The target is a surface-adhesin protein E-like domain-containing protein from Pseudomonadota.

Target sequence: MTRNKATVFLIYSALTAIVASGASATGDGEGEWRKYSQELNGDVYFFDTSRVERVENLHRVWSRIRYKTSVMGASSYQSLLEIDCSERTERILQNTFFSDKHWKNPAMNTDMTEKPKRQIPQDSATERLSGILCDQ

Starting minibinder sequence: MKVKEFIKMLKGSPLLFKSKDDIIEFLEEVPEKDLDNEEIKQAFYKLAEDNKEKMTKEKLNPIYDFIDMFFDQNPNVQKLVKEAIKELKKE

Co-folded model of the target and the binder:
């Protein structure tokens, strides 16, 4: 009989981190995550407004995706992106695939993976993020 | 990666595999053609490419990235595939 009373407390104790396990999936305790895209396929994109770094034309920002339909067993994803405002490119400096939708359980953990640059696709979530970061 | 985790990854790829039978059919090519690790990696890329019309580039690119990371971290995918086939057929 697990009423999961902890669950009840967790929900109503949103002022505590318990909320994160049931009601609030924004991850406020780990940053200040702002939605920057909601895709037609159901994926939702967030970036951490508290950790944006700028080095000349380069912006480094943590991005999170909550997947509607899993990707290789992952239900969420986090990456450290480097956006080049002049070249209109992105590069992944780190990424993690998570088995849950709340960035709590890493399934493929590669902390320092550096990927080749890619052109930012038109009409993409990354293009919207670059518009936010590069217009500053 | 353990065999059960590998199977979960494959089953958690509904944009690439519609059923367990699809997974088994894909994996069986590896021992049938005696594919090495690089050839298996290329087979995963081709699978993603063959299904690209079902997804946006923003969905497809993470699949390519996952494949890269997976093969970088797992040096003996041939063995993992053979074990996965055995496990899947027991189900």
């Amino acid at each position: 009989m697990t009423r999961n009373k902890a669950t009840v407390f967790l929900i109503y104790s949103a002022l505590t981190a318990i909320v994160a396990s049931g009601a609030s999936a924004t991850g406020d305790g780990e940053g200040e995550w702002r939605k920057y895209s909601q895709e037609l396929n159901g994926d939702v994109y967030f970036f951490d407004t508290s950790r944006v770094e700028r080095v000349e034309n380069l912006h480094r920002v943590w991005s999170r995706i909550r997947y509607k339909t899993s990707v290789m067993g992952a239900s969420s994803y986090q990456s450290l992106l480097e956006i080049d405002c002049s070249e209109r490119t992105e590069r992944i400096l780190q990424n993690t695939f998570f088995s849950d939708k709340h960035w709590k359980n890493p399934a493929m953990n590669t902390d320092m993976t550096e990927k080749p640059k890619r052109q930012i696709p038109q009409d993409s979530a990354t293009e919207r993020l670059s518009g936010i970061l590069c217009d500053q | 990666m353990k065999v059960k985790e590998f199977i979960k990854m494959l089953k958690g790829s509904p944009l690439l595999f519609k059923s367990k039978d699809d997974i088994i059919e894909f994996l069986e090519e590896v021992p049938e053609k005696d594919l090495d690790n690089e050839e298996i990696k290329q087979a995963f890329y081709k699978l993603a490419e063959d299904n690209k019309e079902k997804m946006t580039k923003e969905k497809l690119n993470p699949i390519y990235d996952f494949i890269d990371m997976f093969f970088d971290q797992n040096p003996n995918v041939q063995k993992l595939v053979k074990e996965a086939i055995k496990e899947l057929k027991k189900e």

All structures and binding effects described here are computed predictions, which only experiments could confirm.

The first design puts methionine in place of Phe66, in binder helix 4, and comes out behind the starting sequence, the initial reference, in the prediction. Phenylalanine lies against target Met72, Phe97 and Met108, whereas methionine loses Met108. The broad ring probably spans this hydrophobic patch better than a flexible chain. The change is dropped.

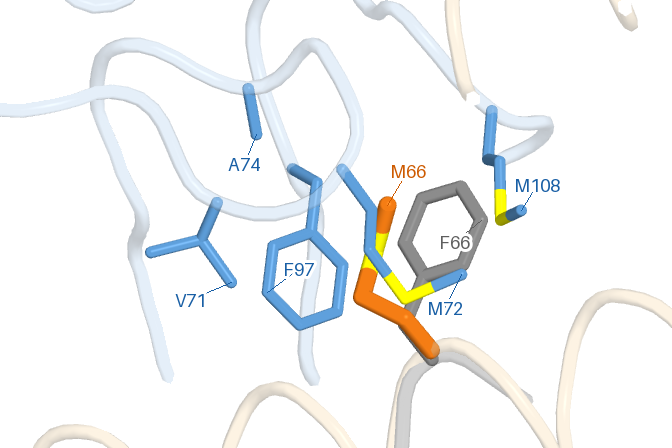
Methionine (orange) in place of binder Phe66 (gray), with target residues including Met72, Phe97 and Met108 in blue. Dashes in these pictures mark polar contacts in a single prediction; the description keeps to bonds found in a majority of the models.

Proline in place of Asp65, also in helix 4, is strongly disfavored by the calculation. The aspartate forms a salt bridge with target Arg118, and the variant cannot be placed reliably on the target. Proline removes the charge and tends to disrupt helices, so either effect could be responsible.

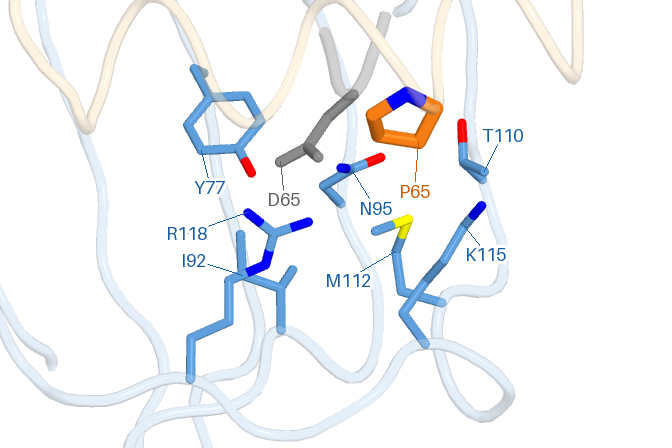
Proline in place of binder Asp65, with target Asn95, Lys115 and Arg118.

With arginine in place of Leu15, in a binder loop, predicted affinity falls sharply. Leucine rests against target Thr69, while the arginine design has no dependable binding geometry. A long, charged side chain may be a poor substitute at this small packing contact.

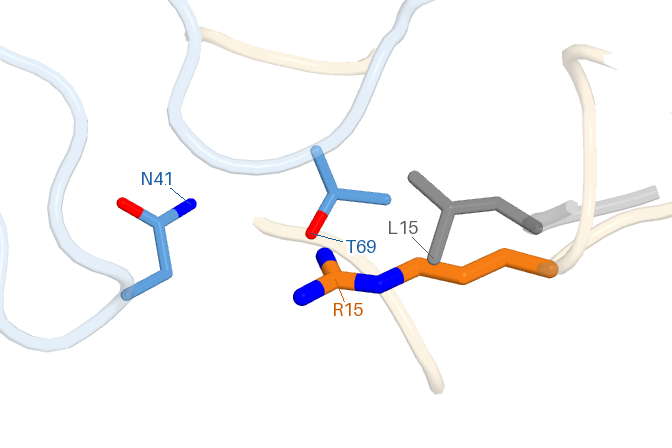
Arginine in place of binder Leu15, with target Asn41 and Thr69.

Leucine in place of Glu58, in helix 4, is expected to hurt. Glutamate contacts target Ser124 and hydrogen-bonds to the backbone of Ala125, but leucine only grazes target Glu39. Binder Pro14 also loses target Thr69, and binder Asn61 loses target Arg118. The site seems to call for a hydrogen-bond acceptor, which a leucine side chain lacks.

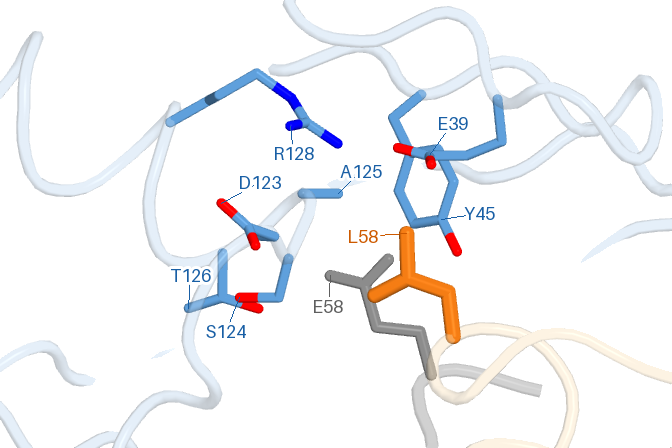
Leucine in place of binder Glu58, with target Glu39, Ser124 and Ala125.

For histidine in place of Thr56, in a binder loop, the predicted effect is negative. Histidine makes fuller contact with target Asn41 than threonine does, but binder Pro62 no longer meets target Phe97. The larger side chain may gain its local contact at the expense of the neighboring helix's fit.

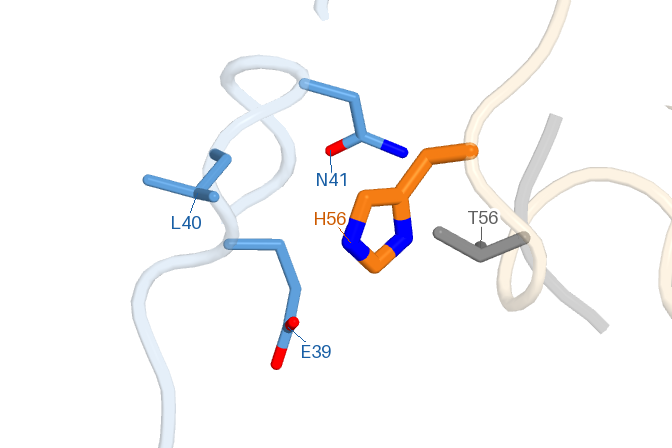
Histidine in place of binder Thr56, with target Glu39, Leu40 and Asn41.

Valine in place of Phe66 is disfavored by the calculation. Like methionine, it keeps target Met72 and Phe97 but gives up Met108. In addition, binder Met69 separates from target Asn95, and binder Phe70 from target Met108. Both replacements suggest that hydrophobicity alone is insufficient here and that the ring's size and shape matter.

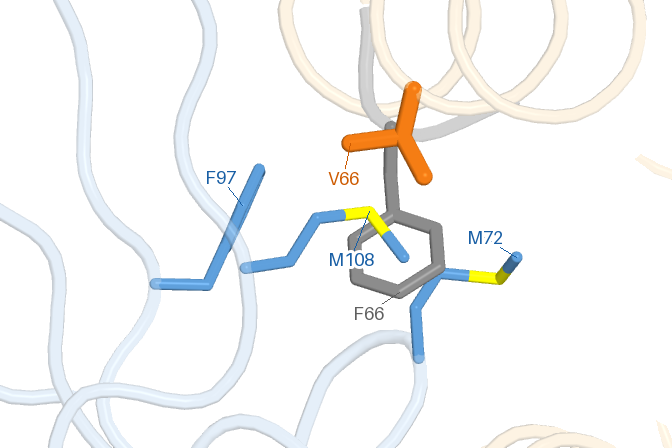
Valine in place of binder Phe66, with target Met72, Phe97 and Met108.

The next design combines aspartate in place of Glu58 with tyrosine in place of Ile63, both in helix 4, and predicted affinity rises. Aspartate keeps the contact with target Ser124 and the hydrogen bond to the Ala125 backbone, and adds packing against Ala125, although it sits near the similarly charged Glu39. Where isoleucine only brushes target Val71 and Met72, tyrosine lies against them and hydrogen-bonds to the Ser70 backbone. Binder Phe44 also gains contact with target Met72. Fuller coverage of this target loop is a plausible cause, but neither change is tested alone. Both are carried forward in the new reference.

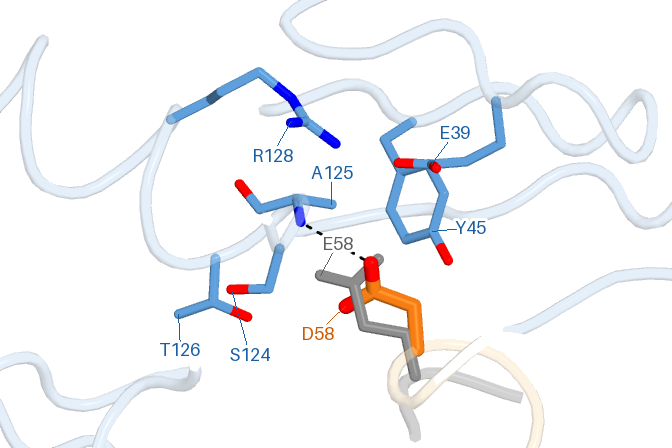
Aspartate in place of binder Glu58, with target Glu39, Ser124 and Ala125.

Lysine in place of the binder's Asp72, in helix 4, leaves predicted affinity about the same. Aspartate has no consistent partner, and lysine only just reaches target Thr113, while binder Asn61 loses its contact with target Arg118. Position 72 appears too peripheral for its charge to matter much. The reference stands.

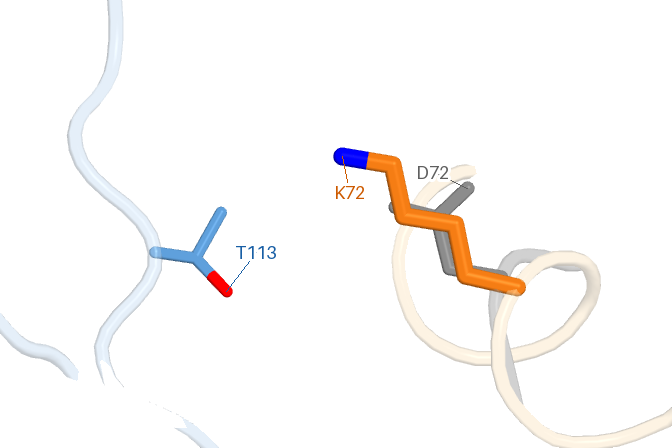
Lysine in place of binder Asp72, with target Thr113.

Aspartate in place of Glu38, in helix 3, together with arginine in place of Asn61, in helix 4, has a roughly neutral predicted effect. Binder position 38 has no lasting target contact in either form. Asn61 leans on target Arg118, whereas arginine forms a salt bridge with target Glu90 but brings positive charge close to Arg118. Elsewhere, binder Thr56 and Lys57 gain hydrogen bonds to target Asn41 and the Gln122 backbone, respectively, while binder Lys57 and Asp58 lose packing against target Pro121 and Ala125. Gains and losses may cancel, and neither change is kept.

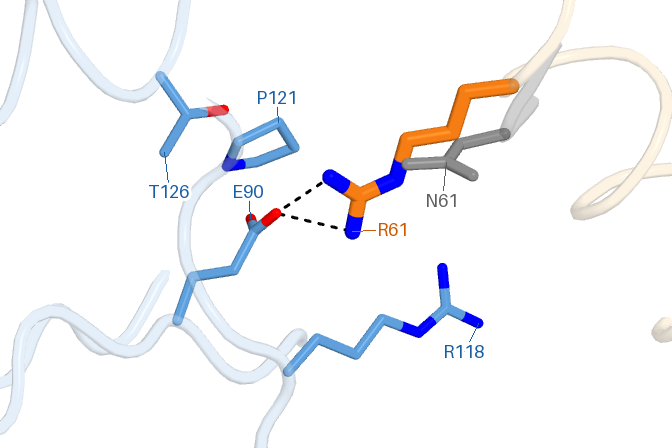
Arginine in place of binder Asn61, with target Glu90, Arg118 and Pro121.

A design with glutamate in place of loop residue Leu16 and leucine in place of Asp68, in helix 4, comes out far behind in the prediction. In the reference, Leu16 lightly touches target Met72 and Asp68 forms a salt bridge with target Lys115. The variant yields no trustworthy complex. Adding charge beside methionine and removing an ion pair could each contribute.

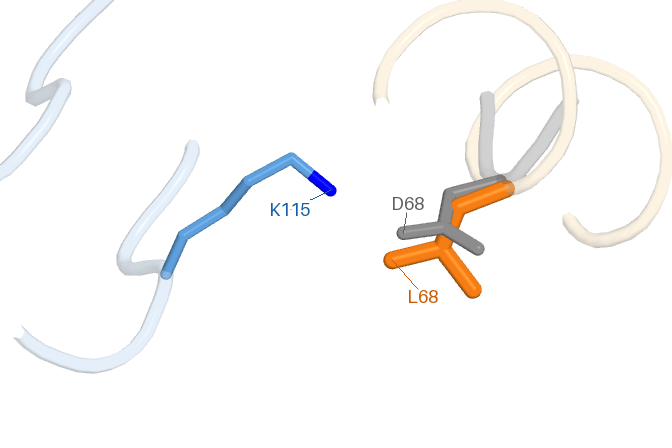
Leucine in place of binder Asp68, overlaid on the reference pose, with target Lys115.

Valine in place of Leu16, paired with leucine in place of Asp58, is expected to hurt considerably. The reference has a marginal contact from Leu16 to target Met72 and seats Asp58 against target Ser124 and Ala125, but the variant's placement is uncertain. Losing the hydrogen bond to the Ala125 backbone would agree with the earlier leucine at position 58, although valine may share responsibility.

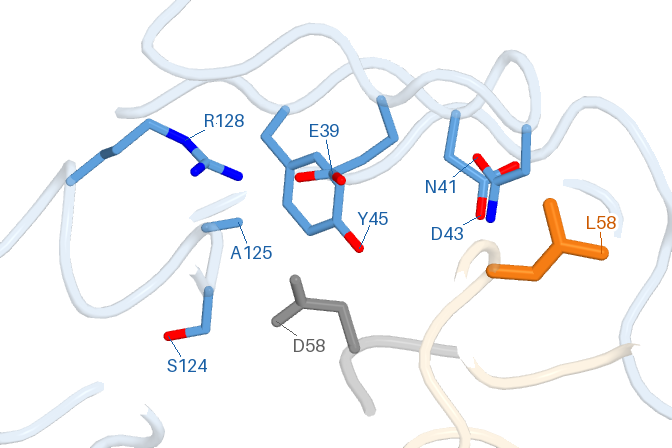
Leucine in place of binder Asp58, overlaid on the reference pose, with target Glu39, Ser124 and Ala125.

With tryptophan in place of Phe44, in helix 3, and serine in place of Tyr63, the predicted effect is strongly negative. Both original rings contact target Met72, and Tyr63 also engages target Val71 and the Ser70 backbone. No reliable arrangement emerges for the variant. Enlarging one side chain while shrinking the other may spoil the fit around Met72, though their effects cannot be separated.

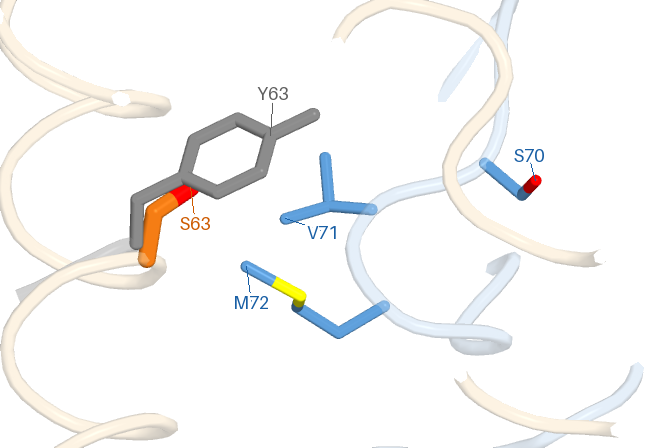
Serine in place of binder Tyr63, with target Ser70, Val71 and Met72.

Asparagine in place of Leu15 is heavily disfavored by the calculation. Leucine's packing against target Thr69 dwindles to a glancing contact. Binder Ser13 gains a hydrogen bond to the backbone of target Met72, while binder Lys57 loses target Pro121. Together with the arginine result, this suggests that the loop position needs a nonpolar side chain, perhaps partly to hold its own shape.

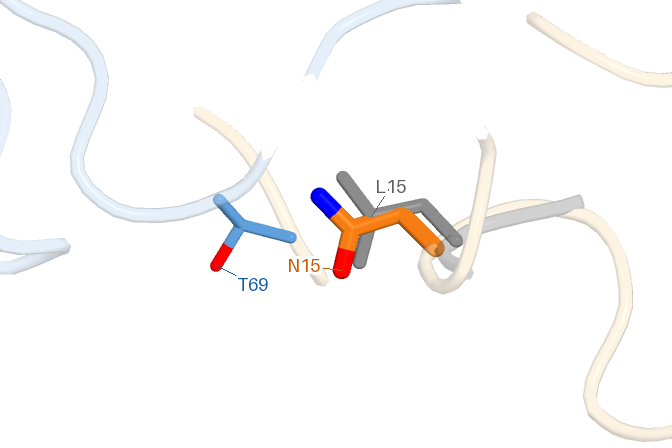
Asparagine in place of binder Leu15, with target Thr69.

With tyrosine in place of Phe44 as the only change, predicted affinity falls steeply. Either ring contacts target Met72, and binder Leu16 and Ile67 now pack against that residue too, so the contacts do not explain the loss. Since the tryptophan-containing design also fares poorly, this position may tolerate little extra bulk or polarity.

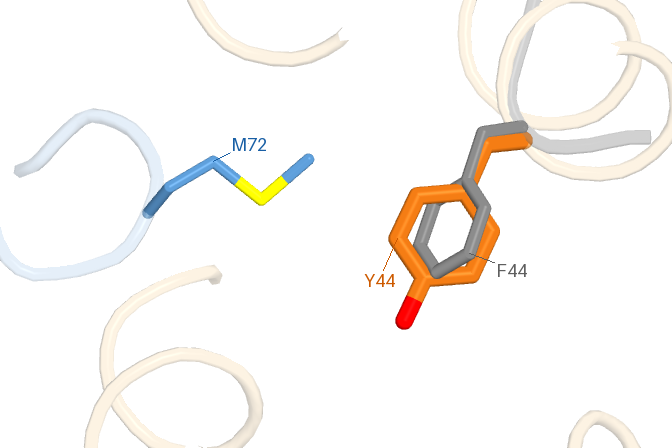
Tyrosine in place of binder Phe44, with target Met72.

Glycine in place of Met1, at the binder's N-terminus, and histidine in place of Leu10, in helix 1, together come out far behind in the prediction. Met1 has no persistent target contact and Leu10 only skims target Met72, yet the variant has no well-defined bound position. Histidine might disturb the packing of helix 1, but the glycine cannot be excluded as a cause.

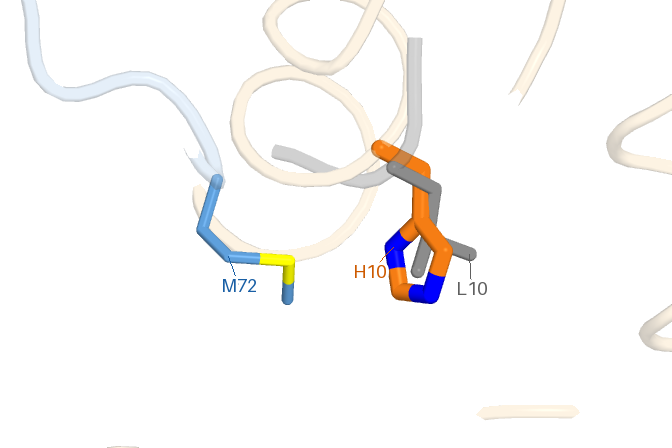
Histidine in place of binder Leu10, with target Met72.

Alanine in place of Met1, combined with leucine in place of Lys59 in helix 4, has a large negative predicted effect. Lysine forms a salt bridge with target Asp43, hydrogen-bonds to the Thr69 backbone and lies along Val71. The variant's binding mode is unresolved. Leucine can supply neither polar interaction, which makes it the likelier cause, although the change at the terminus is not tested separately.

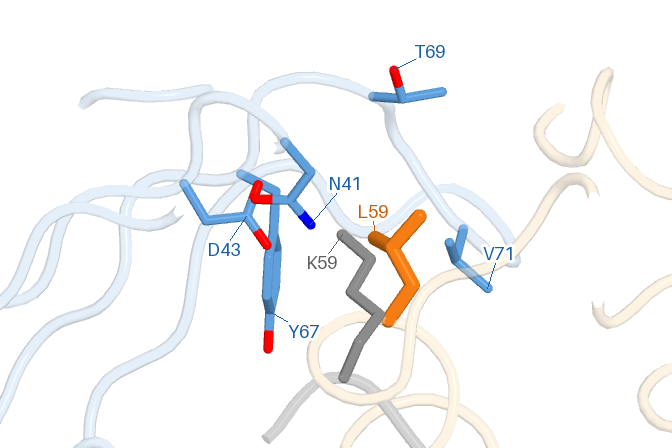
Leucine in place of binder Lys59, with target Asp43, Thr69 and Val71.

Serine in place of Pro62, in helix 4, is strongly favored by the calculation. Proline contacts target Phe97, whereas serine hydrogen-bonds to target Tyr67 and fits against Tyr67 and Val71. Farther along the helix, binder Asp65 picks up target Phe97, and binder Met69 exchanges target Asn109 for Asp111. Binder Gln73 loses target Met108, and binder Asp72 approaches the like-charged target Asp111. The benefit probably reflects the new hydrogen bond, and perhaps a more regular helix once the backbone NH is restored. This design becomes the reference.

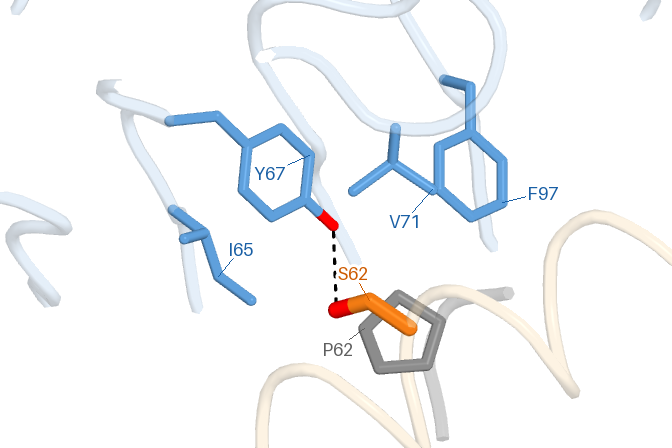
Serine in place of binder Pro62, with target Tyr67, Val71 and Phe97.

Phenylalanine in place of Asn61 plus glutamine in place of Met69, both in helix 4, comes out about level in the prediction. Phenylalanine keeps target Arg118 and adds Pro121. Glutamine retains methionine's contacts with target Phe97, Met108 and Asp111, and turns packing against Asn95 into a hydrogen bond. Both positions seem tolerant, unless opposing effects cancel. The reference is retained.

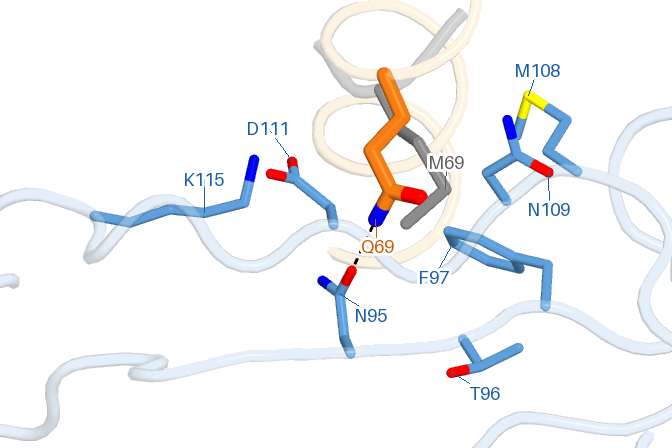
Glutamine in place of binder Met69, with target Asn95, Phe97, Met108 and Asp111.

The best design overall carries aspartate in place of Glu58, serine in place of Pro62 and tyrosine in place of Ile63. It comes out far ahead of the starting sequence in the prediction, and its interface is modelled with confidence.

Final sequence: MKVKEFIKMLKGSPLLFKSKDDIIEFLEEVPEKDLDNEEIKQAFYKLAEDNKEKMTKDKLNSYYDFIDMFFDQNPNVQKLVKEAIKELKKE

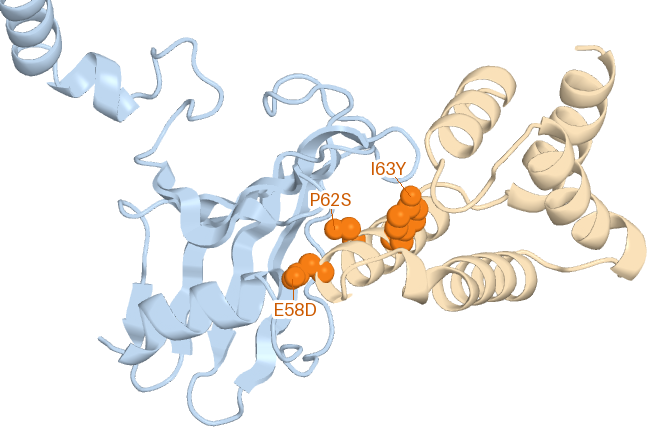
The final complex, with the target in pale blue, the binder in pale orange and side chains that differ from the start as orange spheres.

The predictions favor a binder that surrounds target Met72 and covers the adjoining hydrophobic patch at Phe97 and Met108. Binder Met9, Ser13, Phe44, Tyr63 and Phe66 gather around Met72, while the backbone of binder Gly12 hydrogen-bonds to the same target loop. Phenylalanine is preferred at binder positions 44 and 66, with Phe66 extending across the patch, supported by Met69 and Phe70. Tyrosine at 63, favored jointly with aspartate at 58, keeps its packing in the final complex, though its hydrogen bond to target Ser70 is no longer evident.

Along helix 4, the predictions favor matched polar side chains: an acidic acceptor at 58 for the backbone of target Ala125, lysine at 59 for target Asp43, serine at 62 for target Tyr67, and aspartate at 65 for target Arg118. Binder positions 38, 61, 69 and 72 appear more permissive, and added contacts in those designs bring no clear predicted gain.

The calculations argue against proline at binder positions 62 and 65, polar or charged residues at 15, smaller nonaromatic side chains at 66, leucine at 58 and even an added hydroxyl at 44. Replacements of Leu10, Leu16, Lys59, Tyr63 and Asp68 also occur in strongly disfavored designs, although that evidence comes only from paired changes.